User: How can a small protein grip an exposed strand edge, where backbone groups need hydrogen-bond partners and the surrounding side chains are largely oily? That is the problem at this site on a nucleotide-binding universal stress protein of the UspA family, from Loktanella salsilacus.

The target sequence is: MITKVMVCFDGSDHAVSALLNAADLAQKYQAALDVATVMHIDMNAIAVGGSAVMIPIHEEEAKANAEAILENAAKLVQEAGYAAPSVHVLRGTPAEAILEHAKLTNADMIVAGRRGYGTLRGMLVGSVSQKLIAHATCPVLIT

The starting 64-residue minibinder is: MKRYLVELDPDTYLVMWDGELILYLGYIYGVVVNDDGSPSAFAWPEDESPDDGVSLDVAEVDDD

In silico complex, binder last:
Amino acid sequence: MITKVMVCFDGSDHAVSALLNAADLAQKYQAALDVATVMHIDMNAIAVGGSAVMIPIHEEEAKANAEAILENAAKLVQEAGYAAPSVHVLRGTPAEAILEHAKLTNADMIVAGRRGYGTLRGMLVGSVSQKLIAHATCPVLIT
Amino acid sequence: MKRYLVELDPDTYLVMWDGELILYLGYIYGVVVNDDGSPSAFAWPEDESPDDGVSLDVAEVDDD
């Protein structure tokens, strides 16, 4: 029984199709829709005691960009006639953050965009989608 | 454990490995992994009888 649908949304035009398909599915299941985006954080290496340490830069800007992406996603979903979704900004490595969030929130389905690949034979999906396909603990819909 | 990739249409794919799922994406899609591990997937239009459904292609996903 599907009660929570999670969709990965990065703000791209391709992701809008995935977003709206996820919203329609959630409505048909009478399930909650959860829209998640992963912050794009720039990292710099600096030396500390002879070791390299990665430091995030422009984190406040990255968070603001992620929040703007989610605000637009909620607007698109509601303008299309669906109920308002829950929205979440995720941190960390994209695939791992998505998988962890899906487990923590008990998502019953993860929806992700194709990233512009064509047919099944041409489905050389990006590293994020490959990790979702291999490691998700719930069905993955790529649309 | 084998994971299955079901092509719902040329641009839409589902990955699952056990149980059953009904999806509503213009068509109605029924996907099941039988007790013997074999997959079955069917599609039919939302406003038509499932008796006239068509089988879908299913491929194994190599997770290595």
């Amino acid at each position: 029984m599907i009660t929570k649908v999670m969709v990965c949304f990065d703000g791209s035009d391709h992701a809008v199709s995935a977003l709206l398909n996820a919203a329609d599915l959630a409505q048909k299941y009478q399930a909650a829709l959860d829209v998640a985006t992963v912050m794009h954080i720039d990292m710099n290496a600096i030396a500390v005691g002879g070791s390299a340490v990665m430091i995030p830069i422009h984190e406040e800007e990255a968070k603001a960009n992620a929040e703007a992406i989610l605000e637009n996603a909620a607007k698109l979903v509601q303008e299309a006639g669906y109920a308002a979704p829950s929205v979440h900004v995720l941190r960390g490595t994209p695939a791992e953050a998505i998988l962890e969030h899906a487990k923590l929130t008990n998502a019953d389905m993860i929806v992700a965009g194709r990233r512009g690949y064509g047919t099944l034979r041409g489905m050389l999906v990006g590293s994020v989608s490959q990790k979702l396909i291999a490691h998700a603990t719930c069905p993955v819909l790529i649309t | 454990m084998k994971r299955y990739l079901v092509e719902l249409d040329p641009d839409t794919y589902l990955v699952m490995w056990d149980g059953e799922l009904i999806l509503y994406l213009g068509y109605i899609y029924g996907v099941v992994v039988n007790d013997d591990g074999s997959p079955s997937a069917f599609a039919w239009p939302e406003d038509e009888s499932p008796d006239d459904g068509v089988s879908l292609d299913v491929a194994e996903v190599d997770d290595d």

Model: In the model, the binder's second strand pairs with the target's edge, Tyr13 bonding to the backbone of target Ile142 and Val15 to that of target Val140. The binder's third strand reaches toward the target helix carrying Lys28 and Tyr29. All structures here are computed, and their implications for binding are estimates that no experiment has checked.

User: What does Leu5→Phe/Leu14→Asn/Glu46→Asp do? The leucines rest on target Met123 and Leu141 respectively, and Glu46 forms a salt bridge with target Lys28.

Model: Predicted affinity falls sharply, and no reliable bound arrangement emerges. Putting a polar amide against target Leu141 is a plausible cause, but the other mutations could contribute.

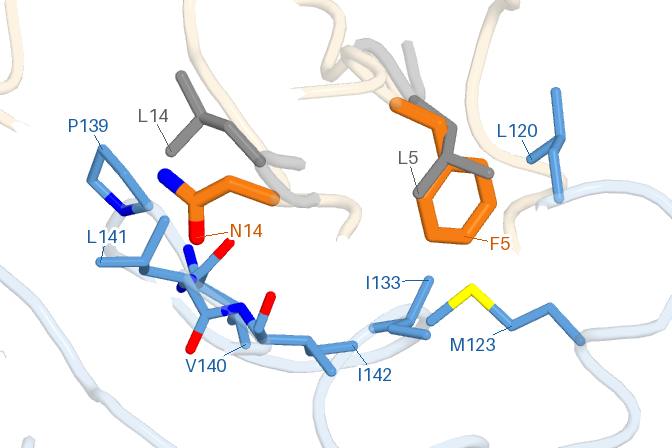
Leu14→Asn and Leu5→Phe, overlaid on the earlier pose near target Met123, Ile133 and Leu141, with old side chains gray, new ones orange and target residues blue. In every panel, a dashed line is a polar contact in that particular model; the text follows the consensus of the predictions, so the two can differ.

User: And Tyr13→Lys/Tyr24→His? Besides its backbone pairing, Tyr13 lies against target Met123, while Tyr24 contacts target Lys28 and Tyr29.

Model: This variant comes out far behind in the prediction, with its placement uncertain. Lysine keeps the backbone groups needed for pairing, so the cost may lie in the side-chain packing at either position.

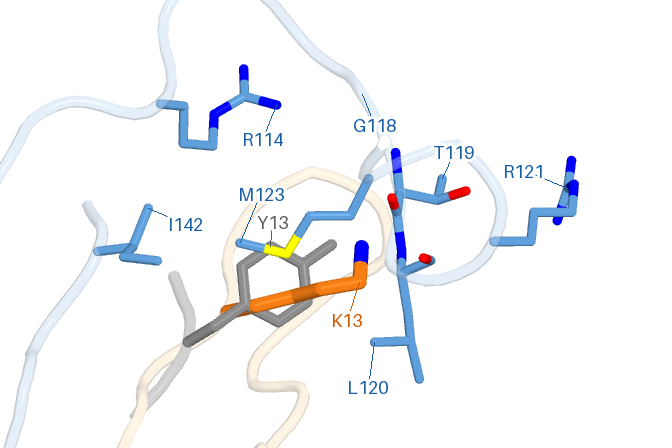
Tyr13→Lys, overlaid on the earlier pose near target Arg114, Met123 and Ile142.

User: Leu8, in the first strand, only grazes target Leu141. What about Leu8→Gly?

Model: That alone brings a large predicted loss and leaves the docking unresolved. With so little direct contact, the likelier explanation is the binder's own fold: glycine removes hydrophobic packing and makes a strand more flexible.

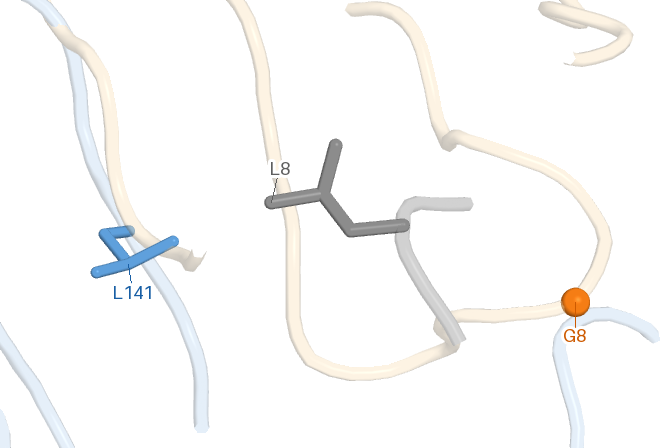
Leu8→Gly, overlaid on the earlier pose beside target Leu141.

User: How does Glu7→Arg/Glu46→Arg/Asp63→Ala fare? Glu7 has no lasting target contact, Glu46 pairs with target Lys28, and Asp63 touches target Ala134.

Model: It is expected to reduce affinity, and the complex cannot be modeled with confidence. Arg46 could turn an attraction to that lysine into repulsion, though its effect is not isolated.

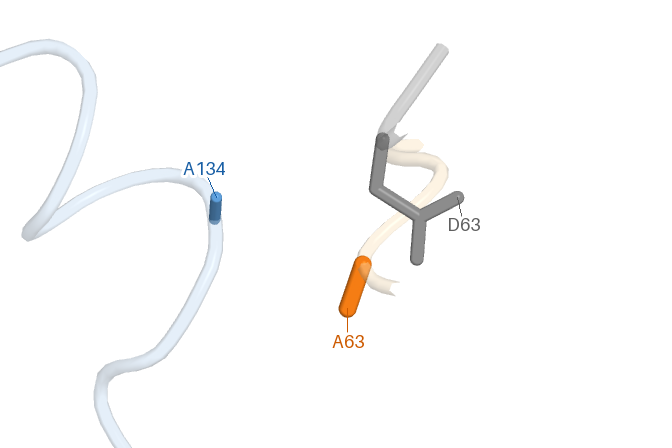
Asp63→Ala beside target Ala134.

User: Consider Leu5→Ile/Leu8→Ile/Leu21→Ile. Leu5 meets target Met123, Leu8 skims target Leu141, and Leu21 nestles among target Ile2, Met109 and Pro139.

Model: Predicted affinity is lower. Ile5 just reaches target Ile133, Ile8 remains marginal, and Ile21 disengages, with binder Ile22 taking over target Met109 and Pro139 but losing its backbone bond to target Tyr29. Isoleucine branches closer to the backbone than leucine, which may disturb the fit.

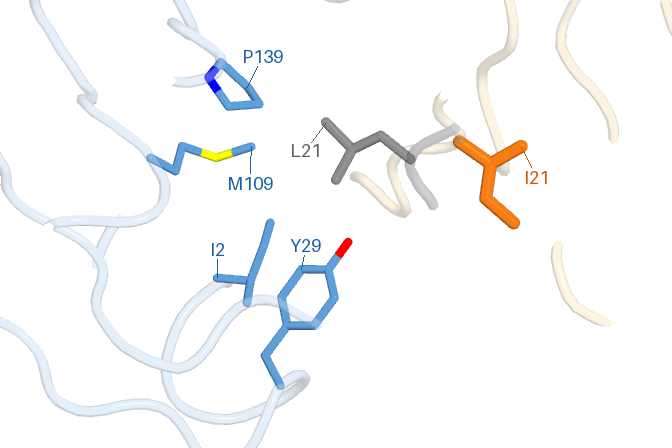
Leu21→Ile near target Ile2, Tyr29, Met109 and Pro139.

User: What about Trp17→Phe/Leu25→Lys? Trp17 sits in a loop against target Thr137 and Cys138, and the binder's Leu25 touches the target's Leu25 and Leu141.

Model: Predicted affinity rises, making this the best design so far. Phe17 keeps the tryptophan's partners and adds target Pro139, while Lys25 hydrogen-bonds to target Asn21. Binder Leu5 and Val15 gain packing on target Ile133 and Val140 respectively, though some other contacts fade. The smaller ring may seat better, or the new polar bond may help.

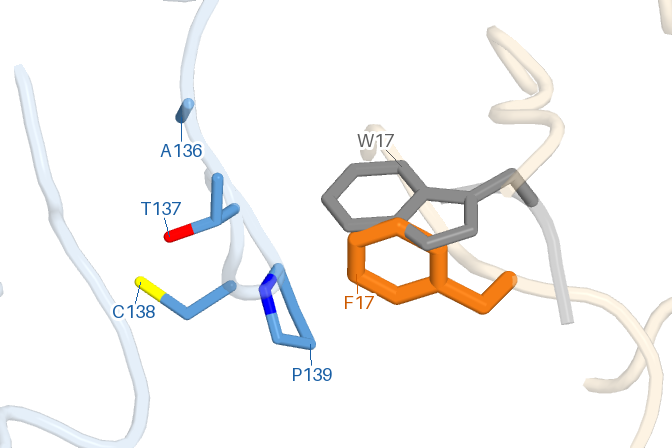
Trp17→Phe beside target Thr137, Cys138 and Pro139.

User: On that new background, what does Arg3→Ile/Tyr13→Phe/Leu14→Gln do? Arg3 hydrogen-bonds to the backbone of target Ile133, Ala134 and Ala136, Tyr13 pairs with and leans on target Ile142, and Leu14 covers target Leu141.

Model: The predicted loss is large, with no dependable pose. Arginine suits the exposed carbonyls at a helix end, and an isoleucine side chain cannot bond to them. Polar Gln14 is another suspect.

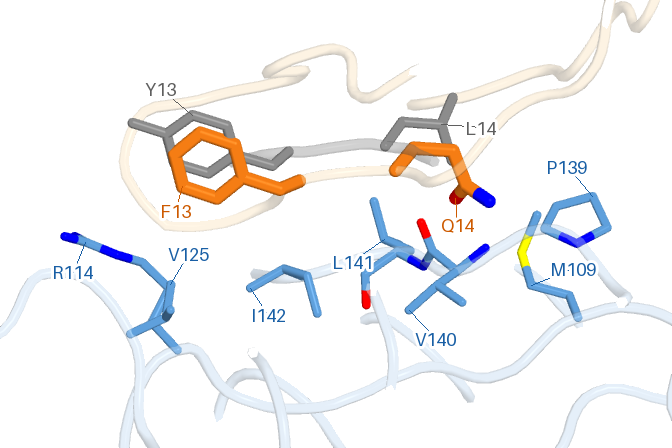
Tyr13→Phe and Leu14→Gln, overlaid on the earlier pose near target Val140, Leu141 and Ile142.

User: And Arg3→Gln/Glu20→Tyr/Tyr24→Arg? Arg3 holds that helix end, Glu20 brushes target Pro139, and Tyr24 now lies on target Leu141.

Model: Predicted affinity drops steeply, and the binder finds no clear placement. Glutamine can donate hydrogen bonds but lacks arginine's reach and charge, while Arg24 would bring charge to an oily patch. Either might matter.

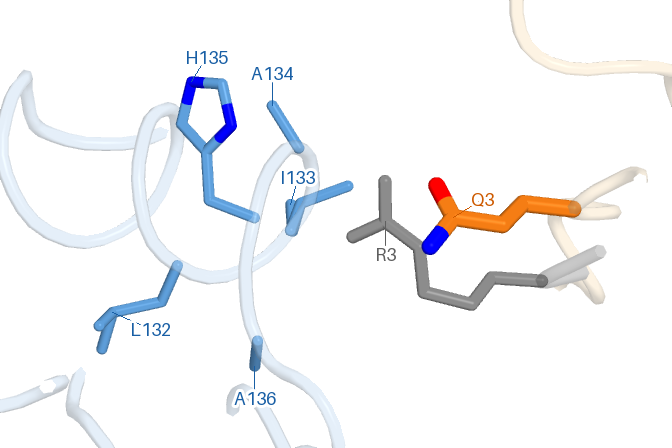
Arg3→Gln, overlaid on the earlier pose near target Ile133, Ala134 and Ala136.

User: What happens with Arg3→Ile/Pro10→Asp/Leu14→Tyr? Arg3 and Leu14 have the same partners as before, and Pro10 lightly touches target Arg114.

Model: It comes out well behind in the prediction, with no trustworthy complex to inspect. Any attraction between Asp10 and the target arginine may be outweighed by the missing Arg3 bonds or the bulk of Tyr14.

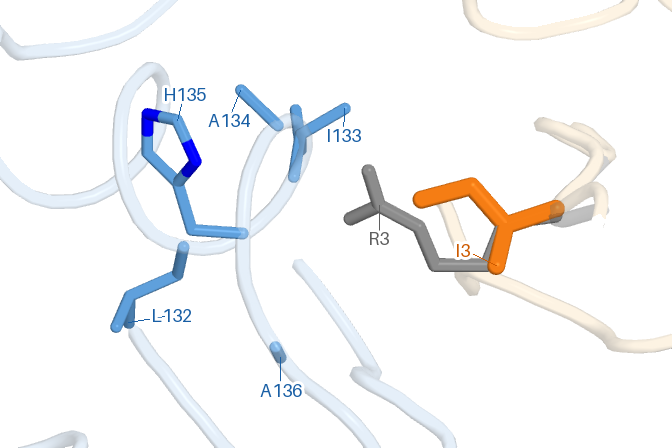
Arg3→Ile, overlaid on the earlier pose near target Ile133, Ala134 and His135.

User: How about Phe17→Lys/Ile22→Val? Phe17 spans target Thr137, Cys138 and Pro139, and Ile22 rests on target Met109 and Pro139.

Model: Predicted affinity is much lower. Lys17 makes no persistent contact, Val22 keeps only target Met109, and binder Leu5 leaves target Ile133. Both mutations uncover target Pro139, suggesting that this area rewards hydrophobic cover.

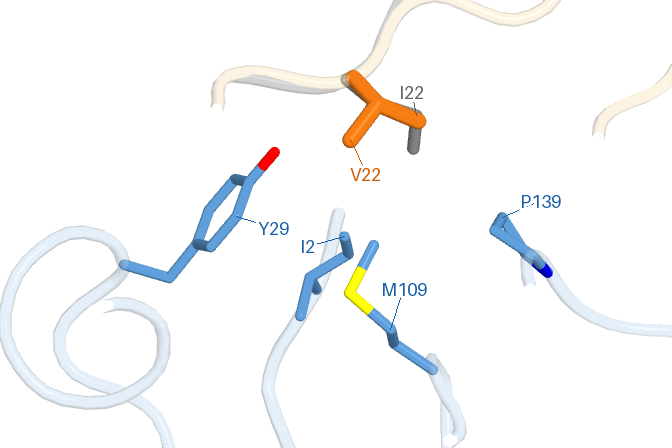
Ile22→Val near target Met109 and Pro139.

User: Take Thr12→Met/Leu23→Gln/Asp62→Lys. Thr12 touches target Thr143, Leu23 lies against target Lys28 and Tyr29 with a backbone hydrogen bond to the latter, and Asp62 grazes target Ala134.

Model: This is expected to reduce affinity greatly. Met12 retains its partner and Lys62 has none. Gln23 keeps the hydrogen bond but loses the packing, a possible cause that binder Tyr24's new contact with target Leu25 does not seem to offset.

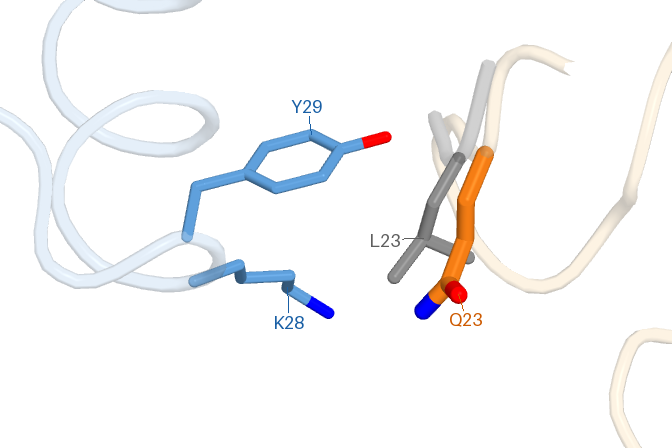
Leu23→Gln beside target Lys28 and Tyr29.

User: What does Glu20→Asp do by itself? Glu20 makes only slight contact with target Pro139.

Model: It gives a predicted gain and is carried forward. Asp20 is just as marginal, but binder Asp64 now touches and hydrogen-bonds to target His135. The local contacts do not explain the gain, which may be indirect.

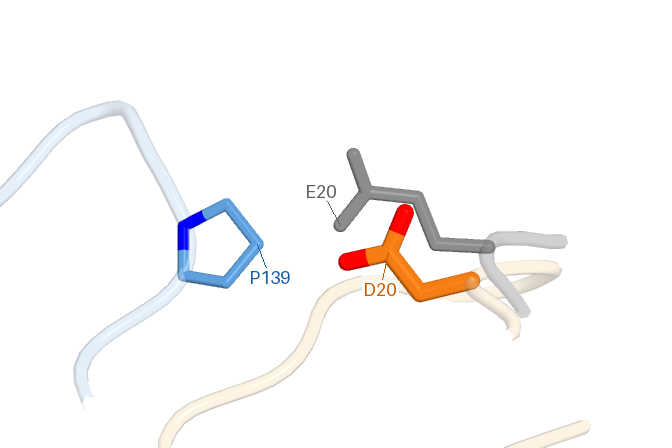
Glu20→Asp beside target Pro139.

User: And Leu14→Arg/Asp64→Gln? Leu14 sits on target Leu141, and Asp64 has that bond to target His135.

Model: Predicted affinity falls a long way, and the binding geometry becomes uncertain. A long, charged side chain probably fits poorly on the hydrophobic strand face, though Gln64 cannot be excluded.

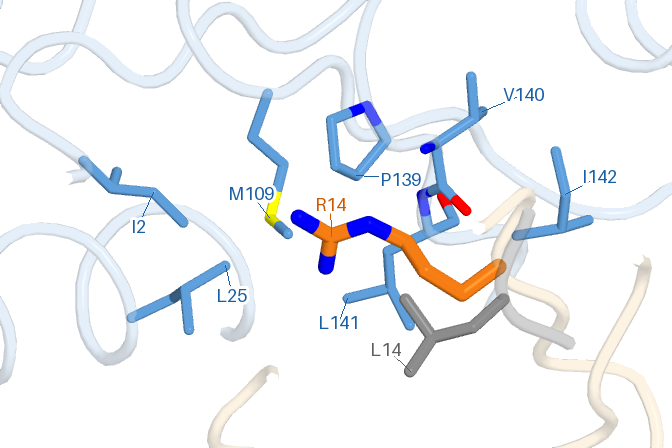
Leu14→Arg, overlaid on the earlier pose near target Met109, Pro139 and Leu141.

User: What about Asp64→Asn alone, at the same contact with target His135?

Model: Predicted affinity is essentially unchanged, so the best design so far keeps Asp64. Asn64 loses the hydrogen bond and merely brushes the histidine, implying that this bond contributes little.

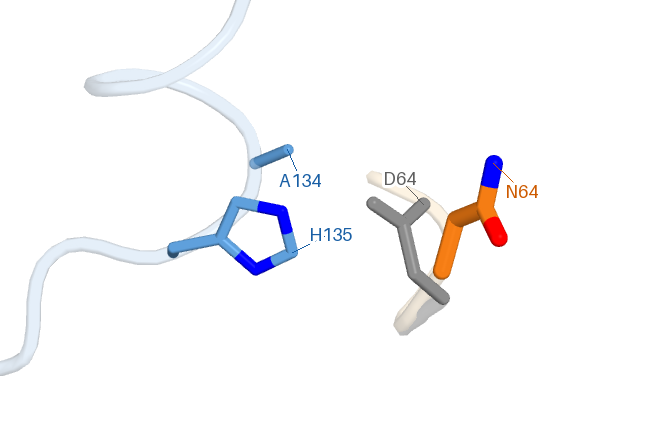
Asp64→Asn near target Ala134 and His135.

User: How does Leu21→His/Tyr24→Phe/Asp62→Pro compare? Leu21 now just skims target Tyr29, Tyr24 hydrogen-bonds to target Asn21 and rests on target Leu141, and Asp62 has no regular partner.

Model: It comes out ahead in the prediction and becomes the best design so far. Phe24 packs against both of the tyrosine's partners, so the hydroxyl appears dispensable. His21 stays peripheral, Pro62 stays clear of the target, and binder Arg3 picks up a backbone bond to target Ala136. No single mutation can take the credit.

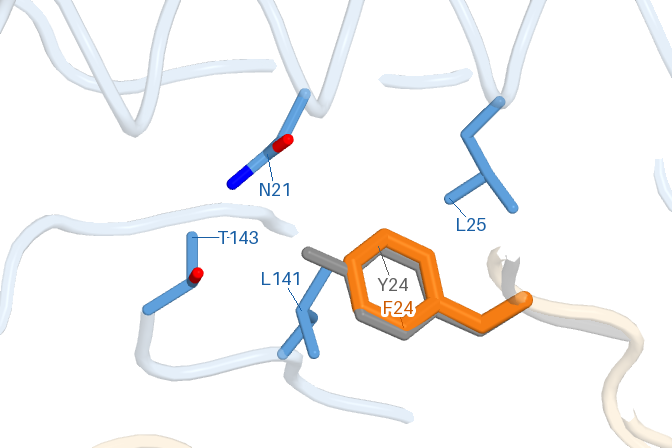
Tyr24→Phe near target Asn21, Leu25 and Leu141.

User: What about Leu14→Ile, with Leu14 still against target Leu141?

Model: The prediction shows a large loss, without a credible docked structure. Size and hydrophobicity hardly change, so shape seems to matter here: branching next to the backbone may crowd the paired strands.

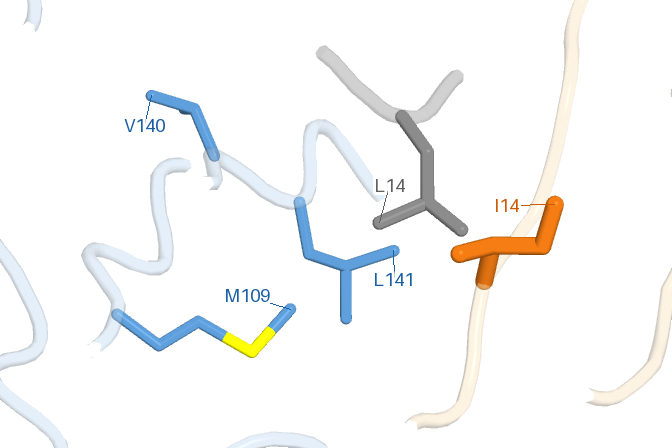
Leu14→Ile, overlaid on the earlier pose near target Met109, Val140 and Leu141.

User: And Val31→Leu/Ser55→Pro/Asp64→Asn? Val31, in the fourth strand, and Ser55, in a loop, have no steady target partners, while Asp64 now barely reaches target His135.

Model: The combination is expected to enhance affinity, and all three mutations are kept. None of the new residues holds a target contact, and binder Arg3 loses its bond to target Ala136, so the interface offers no explanation. Since Asp64→Asn was neutral earlier, the other two might be steadying the fold.

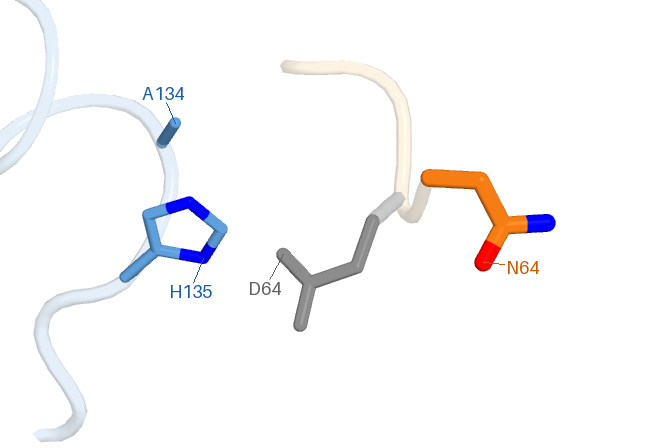
Asp64→Asn near target Ala134 and His135.

User: What does Asp11→His/Leu14→Phe/Phe17→Ile do? Asp11 forms a salt bridge with target Arg114, Leu14 covers target Leu141, and Phe17 lies along target Thr137, Cys138 and Pro139.

Model: Predicted affinity is far lower. Phe14 spreads over target Met109, Pro139, Val140 and Leu141, but His11 touches the arginine without a salt bridge and Ile17 loses hold of the loop. Wider contact at one position does not ensure a better overall fit.

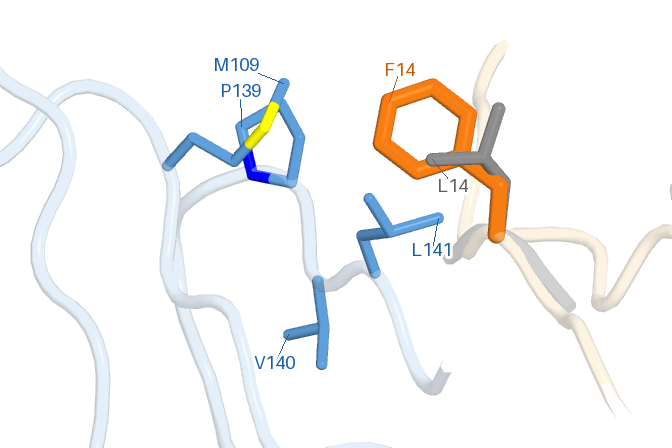
Leu14→Phe among target Met109, Pro139, Val140 and Leu141.

User: Which design is best overall, and what does this target want?

Model: The best carries Trp17→Phe/Glu20→Asp/Leu21→His/Tyr24→Phe/Leu25→Lys/Val31→Leu/Ser55→Pro/Asp62→Pro/Asp64→Asn. Its predicted affinity is far higher than the starting design's, and its interface is confidently modeled.

Its sequence is: MKRYLVELDPDTYLVMFDGDHILFKGYIYGLVVNDDGSPSAFAWPEDESPDDGVPLDVAEVPDN

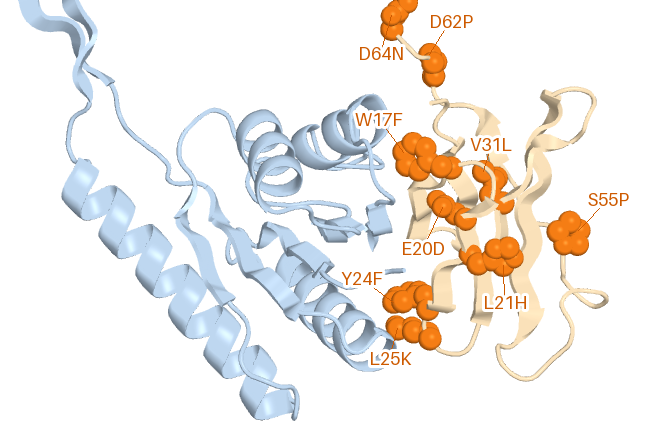
The whole final complex, with the target pale blue, the binder pale orange and side chains that differ from the start as orange spheres.

The predictions favor a binder strand that pairs through Tyr13 and Val15 with target Ile142 and Val140, with leucine at position 14 against target Leu141. Every variant replacing that leucine falls far behind, although only isoleucine is tried alone.

Around this strand they favor hydrophobic cover: Phe17 on target Thr137, Cys138 and Pro139, Ile22 on target Met109 and Pro139, Leu23 on target Tyr29, and Phe24 on target Leu141. Binder Leu5, Val15 and Val61 gather around target Ile133. At the margins, the favored design keeps Arg3 for the carbonyls at the target's helix end and Asp11 for target Arg114. Most of these preferences are inferred from combined mutations.

The predictions argue against putting polar or charged side chains on the oily strand face, giving up the aromatic ring at binder position 17, treating leucine and isoleucine as interchangeable, or stripping a strand residue such as binder Leu8 down to glycine because it hardly touches the target.